# Designing a minibinder against inositol-1-monophosphatase

The surface our binder covers is mostly helical, with a strip of hydrophobic side chains bordered by lysines, an arginine and several acidic residues. It belongs to inositol-1-monophosphatase from Thermotogota.

Target sequence: MEVICEAAVKAGKFALEKLGKIEKIDVKSHFSDVVTDVDYACQKMIVEIIKRKIPDAIFVLEEGKGGKSIPYAEKVFLIDPIDGTLNYSHSLPFFGVSIARLDKGQITEAAVYAPFSNELFYAKKGFGAFLNGKRIYNERQPSLKESLLVTGIPYDQNLFDWTFKSIYEVSKVVQEVRILGSAAVELCYVSCGRLDGYWEIGLKPWDIAAGVLIASESGIQISGIKGDFDLEKGEILASVKSIHEDLKRILGEIV

Starting binder, 64 residues: KLSKIQRDAAEMLLEYFDEEWEEEEGDGDGPVTLEEFIELWEESDDGDESDVDLYFRKRRRKRQ

Computed backbone of the complex, before any changes:
């Protein structure tokens, strides 16, 4: 098993065991932006497991001294120990562990573990995407009206006007829109064909880096809201190819 | 000072490293105690060295 998979599964199983047993909750930038003692513990477990195998690994972490830009280097690991911490803090069992490896700015390896369903998503650039060791590829070609989309609400309320208008405009033309609370798991669901597209703004790189590789290796088209995808802009549209350009046009016209 | 959840995580991580040590070395050397590992965990929160480096360095000293 790849070291990032071992780390994701160990941390995710620990998080699941502690679901509903949180001792500490800290509020970060906004009352919707929280961290728990389980987040810190999972992050430490992941870092130490990876360092054992890759001693010169560089970490970009959601918790603690995180927040610096991604270095242009090899063996850079972006870690979101519990993607969906708000769900987790409410004992809502929809969250994932997200680990991405970057080499010189390219996402080269990814693991997302969804402990509530015991689903390990894995990808290596150029080698495809896998769910619990079985190759996945999303070959769906729905029309917009046949498609199921997912999005999220950013913590930054300055982004609310755009976000809620995007939900309104997309909801008029697709089968439905979901908000599930974990970008990493949502991208994996698009990757394996449970959802047809995902969009969001106001993201951090560790929220989506792993999911982006898993999605792209499973045949999902990735872009920015306008133009090309840029991991550090925190904006993404990921969808099956049959609906991508229409969604990009709709989202790109929102002011 | 670690919370109970963090101490439980330290125990799980120690078990992981002890299993890896036995598989790689093949002799099952005397373990770092949980109390010693918790001390390493608390020290590394100052940010200078990883727990894995301290664990294996401390373990080798015990073998000598």
């Amino acid at each position: 098993m790849e070291v990032i998979c071992e780390a994701a599964v160990k941390a995710g199983k620990f998080a699941l065991e502690k679901l509903g047993k949180i001792e500490k909750i800290d509020v970060k930038s906004h009352f919707s932006d929280v961290v728990t003692d389980v987040d810190y513990a999972c992050q430490k477990m992941i870092v130490e497991i990876i360092k054992r195998k890759i001693p010169d690994a560089i970490f970009v972490l959601e918790e603690g001294k995180g927040g610096k830009s991604i270095p242009y280097a090899e063996k850079v690991f972006l870690i979101d120990p519990i993607d969906g911490t708000l769900n987790y803090s409410h004992s809502l069992p929809f969250f994932g562990v997200s680990i991405a490896r970057l080499d010189k700015g390219q996402i080269t390896e990814a693991a997302v573990y969804a402990p509530f369903s015991n689903e390990l998503f894995y990808a290596k650039k150029g080698f495809g995407a896998f769910l619990n060791g079985k190759r996945i590829y999303n070959e769906r070609q729905p029309s917009l009206k046949e498609s199921l989309l997912v999005t999220g609400i950013p913590y930054d309320q300055n982004l609310f006007d755009w976000t809620f208008k995007s939900i309104y405009e997309v909801s008029k033309v697709v089968q439905e829109v979901r908000i599930l609370g974990s970008a990493a798991v949502e991208l994996c669901y698009v990757s394996c064909g449970r959802l047809d597209g995902y969009w969001e703004i106001g993201l951090k790189p560790w929220d989506i880096a792993a999911g982006v590789l898993i999605a792209s290796e499973s045949g999902i088209q990735i872009s920015g809201i306008k133009g090309d995808f840029d991991l550090e802009k925190g904006e993404i549209l990921a969808s099956v190819k049959s609906i991508h350009e229409d969604l990009k046009r709709i989202l790109g016209e929102i002011v | 000072k670690l919370s109970k959840i963090q101490r439980d995580a330290a125990e799980m991580l120690l078990e992981y490293f002890d299993e890896e040590w036995e598989e790689e070395e093949g002799d099952g050397d005397g373990p770092v105690t949980l109390e010693e590992f918790i001390e390493l965990w608390e020290e590394s929160d100052d940010g200078d060295e990883s727990d894995v480096d301290l664990y294996f360095r401390k373990r080798r000293r015990k073998r000598q």

The binder's first helix runs along the target from F14 and K18, past M45 and I49, to R52 and K53. Its second and third helices meet target K44, E48, K51 and R52. Each trial makes substitutions in the current lead, the best design so far, and is compared with it. All structures, gains, losses and ties described here are computational estimates, not measurements.

## Trial 1

The substitutions are K to F at position 4, D to L at position 8 and Y to E at position 16, all in helix 1. The predicted affinity falls far below that of the current lead.

The variant has no reliable pose, so we reason from the old contacts. Binder D8 rests against target F14 and forms a salt bridge with K18, which leucine cannot do. Binder Y16 hydrogen-bonds to target E6 and lies against K10 and I49; glutamate removes the ring and may repel E6. These losses could outweigh any relief from removing binder K4, a positive charge near target K18.

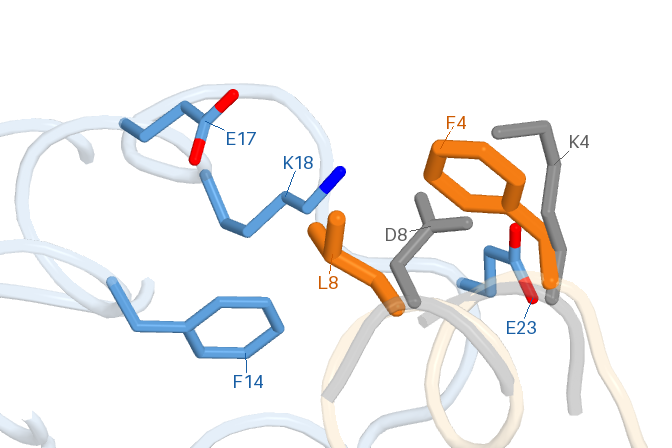
D to L at position 8 and K to F at position 4, overlaid on the earlier pose near target F14, E17, K18 and E23, with old side chains gray, new ones orange and target residues blue. Throughout, dashed lines are the polar contacts of just the one model drawn; the text counts only contacts that most of the models share.

## Trial 2

What I to V at position 5 and L to A at position 13 do, according to the prediction, is reduce binding.

Both shorten hydrophobic side chains in helix 1. Binder V5 still touches target F14, D37 and V38 but no longer reaches I22 or E23. Binder A13 gives up leucine's contacts with target E48 and I49. Elsewhere, binder F17 picks up I49, and binder S44 loses its hydrogen bond to target K44. Poorer packing is the likely cost, though we cannot divide it between the substitutions.

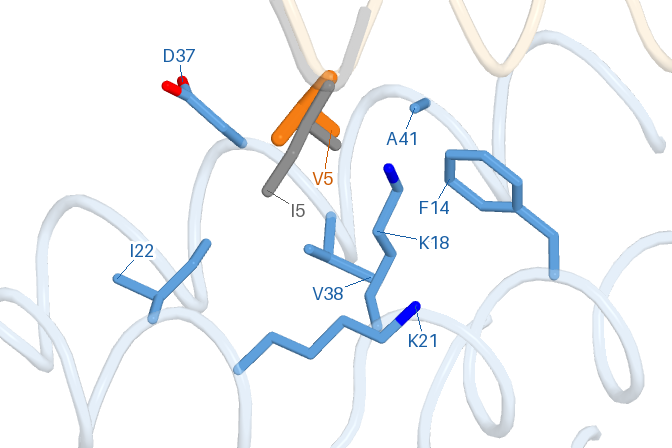
I to V at position 5, among target F14, I22, D37 and V38.

## Trial 3

The variant with A to Y at position 9, F to L at position 17 and S to G at position 50 is likely to bind far less avidly than the current lead.

No dependable pose emerges. Binder A9 sits against target F14 and M45, where tyrosine may simply not fit. Binder F17 ordinarily contacts target E48, and the loop residue S50 contacts target K51, so trimming those side chains could also contribute.

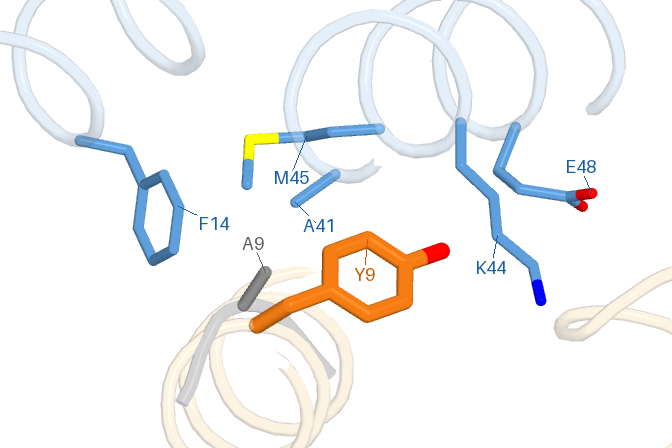
A to Y at position 9, near target F14, A41, K44 and M45.

## Trial 4

M to I at position 12 is predicted to leave binding about as it is.

Isoleucine nestles against target F14 and M45, just as methionine does. This patch apparently accepts either a flexible or a branched hydrophobic side chain of similar size. The starting design remains the current lead.

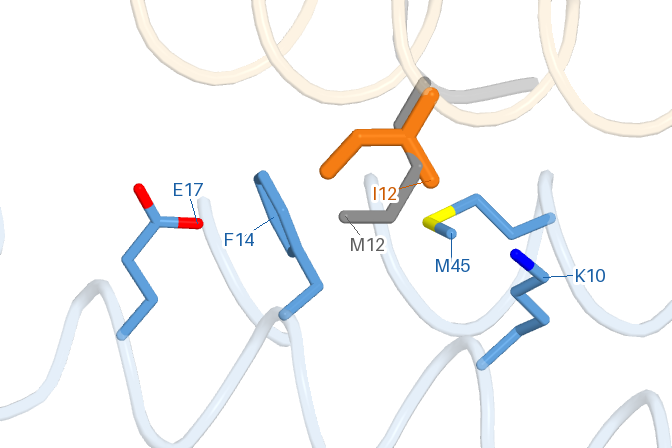
M to I at position 12, beside target K10, F14, E17 and M45.

## Trial 5

For K to D at position 4, Q to N at position 6 and L to P at position 13, the computed affinity shows a steep decline.

The model cannot place this variant with confidence. Proline is the natural suspect: lacking a backbone amide hydrogen, it tends to disrupt the middle of a helix, here where binder L13 meets target E48 and I49. Binder Q6 only grazes target D37, Y40 and A41, and aspartate at position 4 should, if anything, suit target K18.

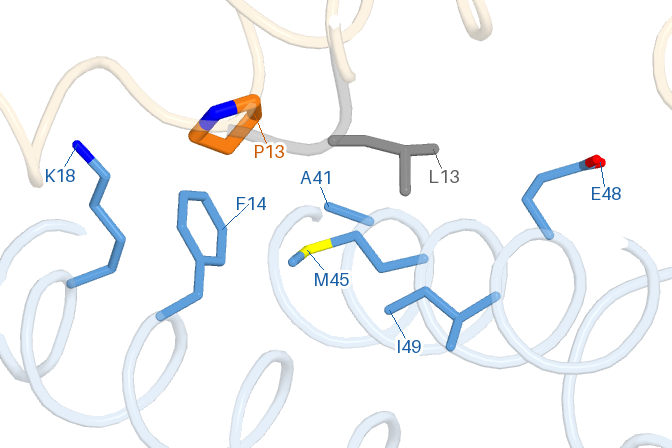
L to P at position 13, overlaid on the earlier pose near target M45, E48 and I49.

## Trial 6

Changing M to W at position 12 and L to Y at position 13 sharply reduces predicted binding.

The original pair covers target F14, M45, E48 and I49, and the variant yields no trustworthy pose. Adjacent bulky rings may hold helix 1 away from that surface. Extra hydrophobic area helps only when there is room for it.

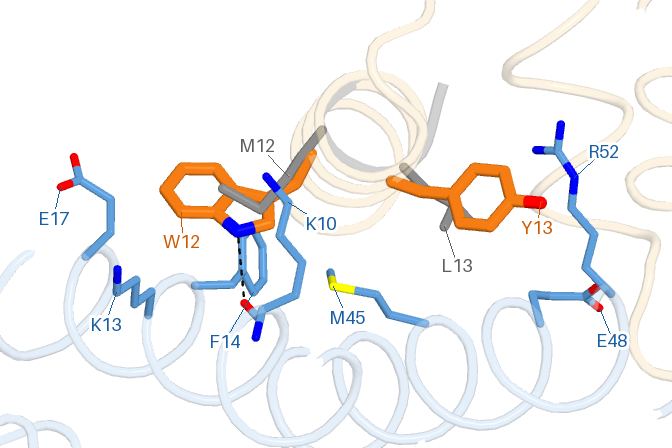
M to W at position 12 and L to Y at position 13, near target F14, M45, E48 and R52.

## Trial 7

The variant carrying F to K at position 17 and E to Y at position 24 is expected to bind much less tightly than the current lead.

Lysine might seem a good partner for target E48, which binder F17 touches, but it also brings positive charge toward target R52. Tyrosine, meanwhile, cannot keep binder E24's salt bridge with R52. With no convincing pose, either explanation remains an inference.

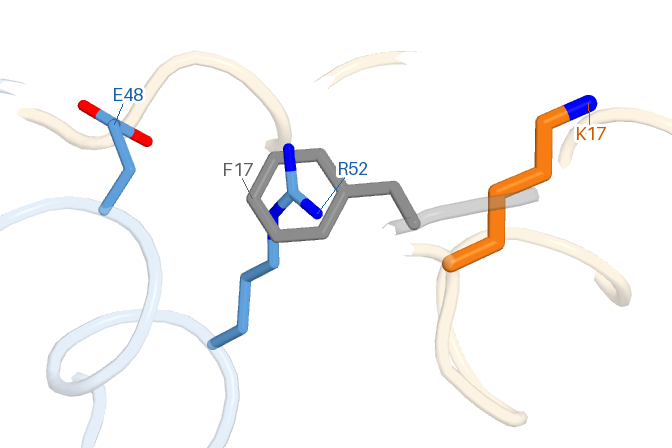
F to K at position 17, with target E48 and R52.

## Trial 8

K to P at position 4 leaves predicted binding essentially unchanged.

The positive charge near target K18 disappears, binder P4 touches target E23, and binder M12 gains contact with target K10. Proline is generally tolerated at the start of a helix, where the backbone has no preceding turn to hydrogen-bond with. The substitution is not kept from this trial.

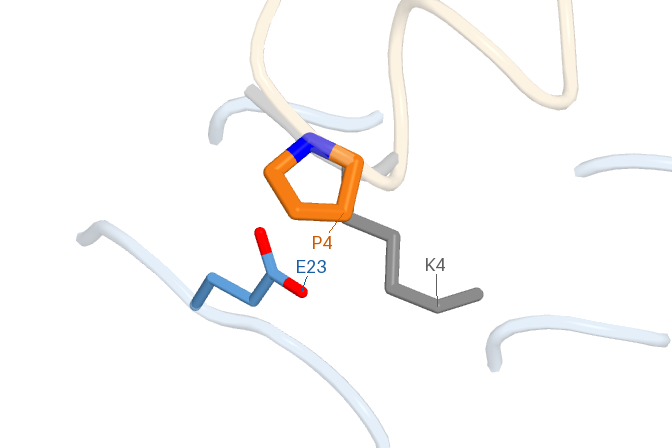
K to P at position 4, beside target E23.

## Trial 9

For K to P at position 4, M to I at position 12 and I to V at position 38, the predicted affinity improves on the current lead.

Binder P4 again touches target E23, and I12 keeps target F14 and M45, while binder L13 loses I49. Position 38, in helix 2, has no lasting target contact before or after. The first two substitutions are each neutral alone, so the gain may come from V38 or from the combination; the contacts do not explain it. All three are carried forward.

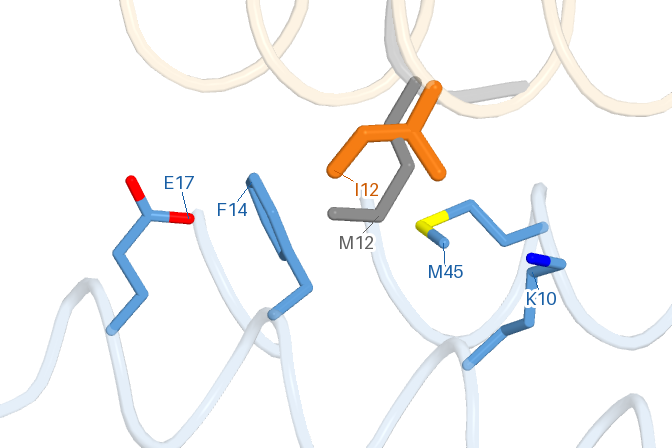
M to I at position 12, near target K10, F14, E17 and M45.

## Trial 10

What G to D at position 28 and D to E at position 46 do, in the model, is boost binding.

Neither the loop position 28 nor the helix 2 position 46 makes persistent contact with the target, so the interface offers no direct explanation. Aspartate may restrain the loop, and glutamate generally favors a helix more than aspartate does. Both join the current lead.

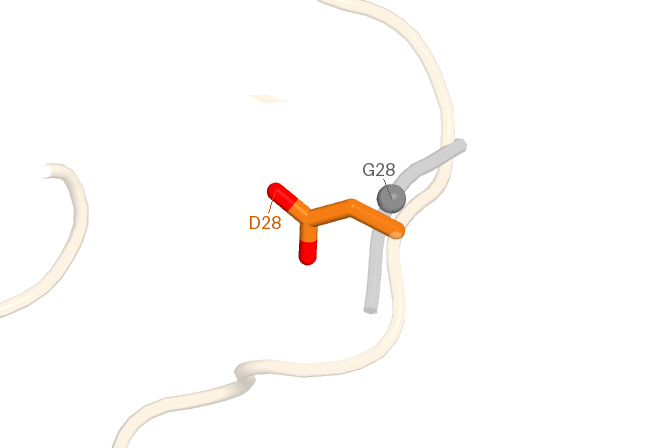
G to D at position 28, with no target residue close enough to be drawn.

## Trial 11

The variant with I to V at position 5, E to D at position 24 and V to L at position 52 is likely to bind far more weakly than the current lead.

Binder V5 loses target I22, and the shorter D24 no longer reaches target R52. In helix 3, binder L52 leans on target E48, giving up valine's backbone hydrogen bond to it and the contacts with K51 and R52. Binder E20 loses its salt bridge to R52, and binder D51 loses its salt bridge to K44 and its backbone bond to E48.

New contacts do form: binder F17 and W21 touch target R52, and binder D53 pairs with target K51. They apparently cannot make up for the disrupted polar network.

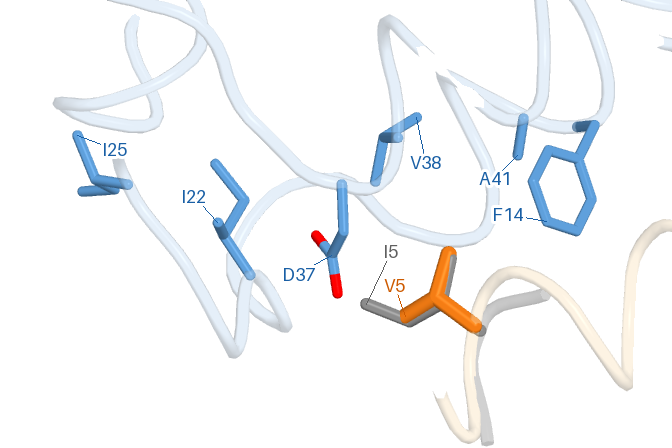
I to V at position 5, near target F14, I22, D37 and V38.

## Trial 12

D to L at position 51 strengthens predicted binding to the target.

In helix 3, binder D51 forms a salt bridge with target K44 but also sits against the like-charged E48. Leucine lies against both side chains and preserves the backbone hydrogen bond to E48, and binder L13 regains target I49. Removing repulsion and adding nonpolar contact seem to be worth more than the lost salt bridge. This variant becomes the current lead.

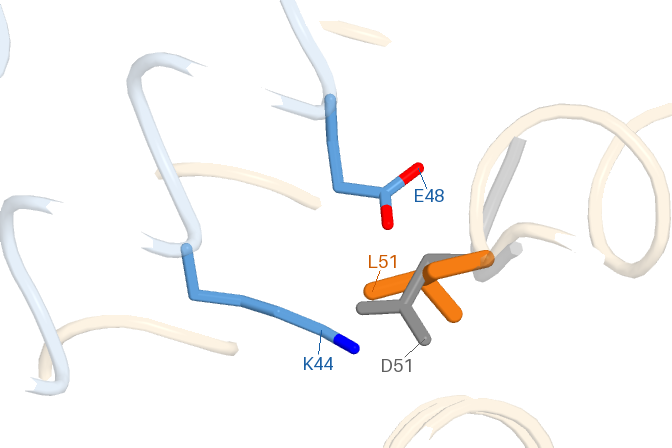
D to L at position 51, with target K44 and E48.

## Trial 13

With D to E at position 8 and V to I at position 52, the computed affinity declines from that of the current lead.

Binder E8 keeps target F14 and the K18 salt bridge, but its charge now comes near target E17. Binder I52 retains the backbone bond to target E48 while losing K51 and R52, and binder L13 slips off target I49. Each substitution adds just one carbon, and either could be responsible.

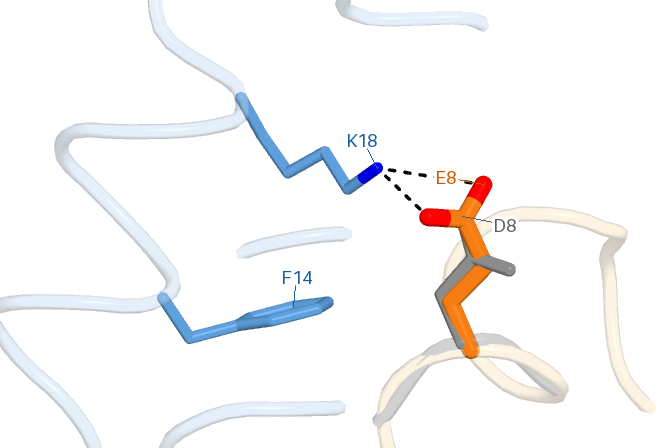
D to E at position 8, beside target F14 and K18.

## Trial 14

Combining D to E at position 8 with A to F at position 9 greatly reduces predicted binding.

This variant has no well-defined pose. Since E8 still allows one in trial 13, suspicion falls mainly on phenylalanine. Like tyrosine in trial 3, it probably crowds the space where binder A9 meets target F14 and M45.

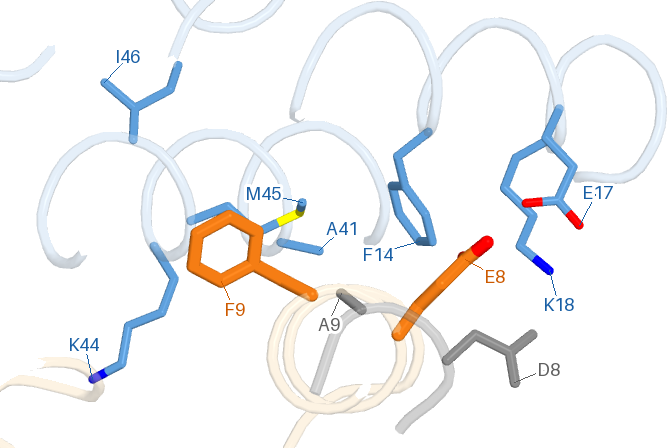
A to F at position 9 and D to E at position 8, overlaid on the earlier pose near target F14, K18 and M45.

## Trial 15

The variant with L to V at position 13, Y to W at position 16 and E to D at position 20 is expected to bind far less avidly than the current lead.

Its placement is uncertain, but each substitution threatens a contact. Valine has less reach toward target E48 and I49, tryptophan lacks the hydroxyl with which tyrosine can bond to target E6, and aspartate may fall short of target R52 and K53. Replacements that look conservative can be costly together.

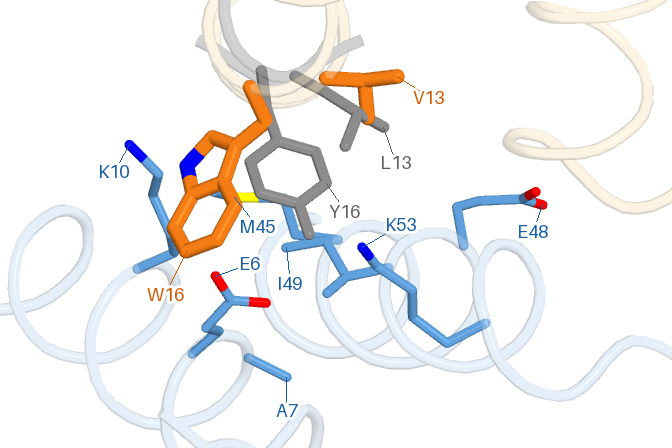
Y to W at position 16 and L to V at position 13, overlaid on the earlier pose near target E6, K10, E48 and I49.

## What this target wants from a binder

The best design is the trial 12 variant, which carries P4, I12, D28, V38, E46 and L51. It is predicted to bind far better than the starting design, with a confidently modelled interface.

Its sequence: KLSPIQRDAAEILLEYFDEEWEEEEGDDDGPVTLEEFVELWEESDEGDESLVDLYFRKRRRKRQ

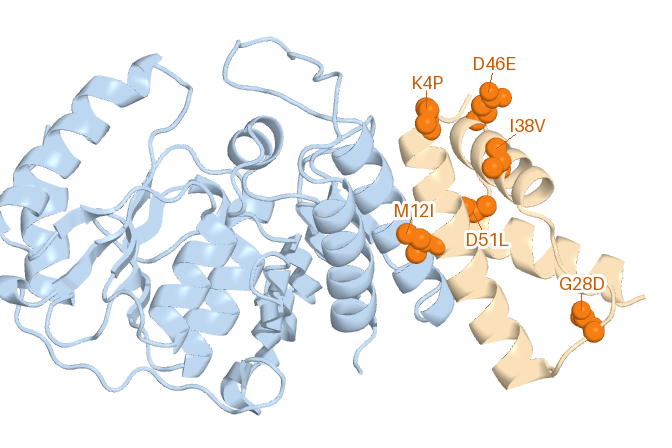
The whole final complex, with the target pale blue, the binder pale orange and side chains that differ from the start as orange spheres.

The predictions favor a closely fitted hydrophobic face on helix 1. Binder I5 covers target F14 and V38, a small A9 and a medium-sized I12 or M12 meet F14 and M45, and L13 reaches E48 and I49. The rings of binder Y16 and F17 continue this face, with Y16 also bonding to target E6.

Around it, the predictions favor acids of the right length facing the target's basic residues: binder D8 for K18, E20 for R52 and K53, E24 for R52, and D45 for K44. In helix 3, they favor leucine over aspartate at position 51, beside target E48, and keeping valine at 52.

They argue against aromatic rings at position 9, added bulk at 12 and 13, proline in mid-helix, and shorter side chains at 5, 13, 20 and 24. These warnings come from combined substitutions, so each is less certain than the predicted benefit of L51, which is tested alone.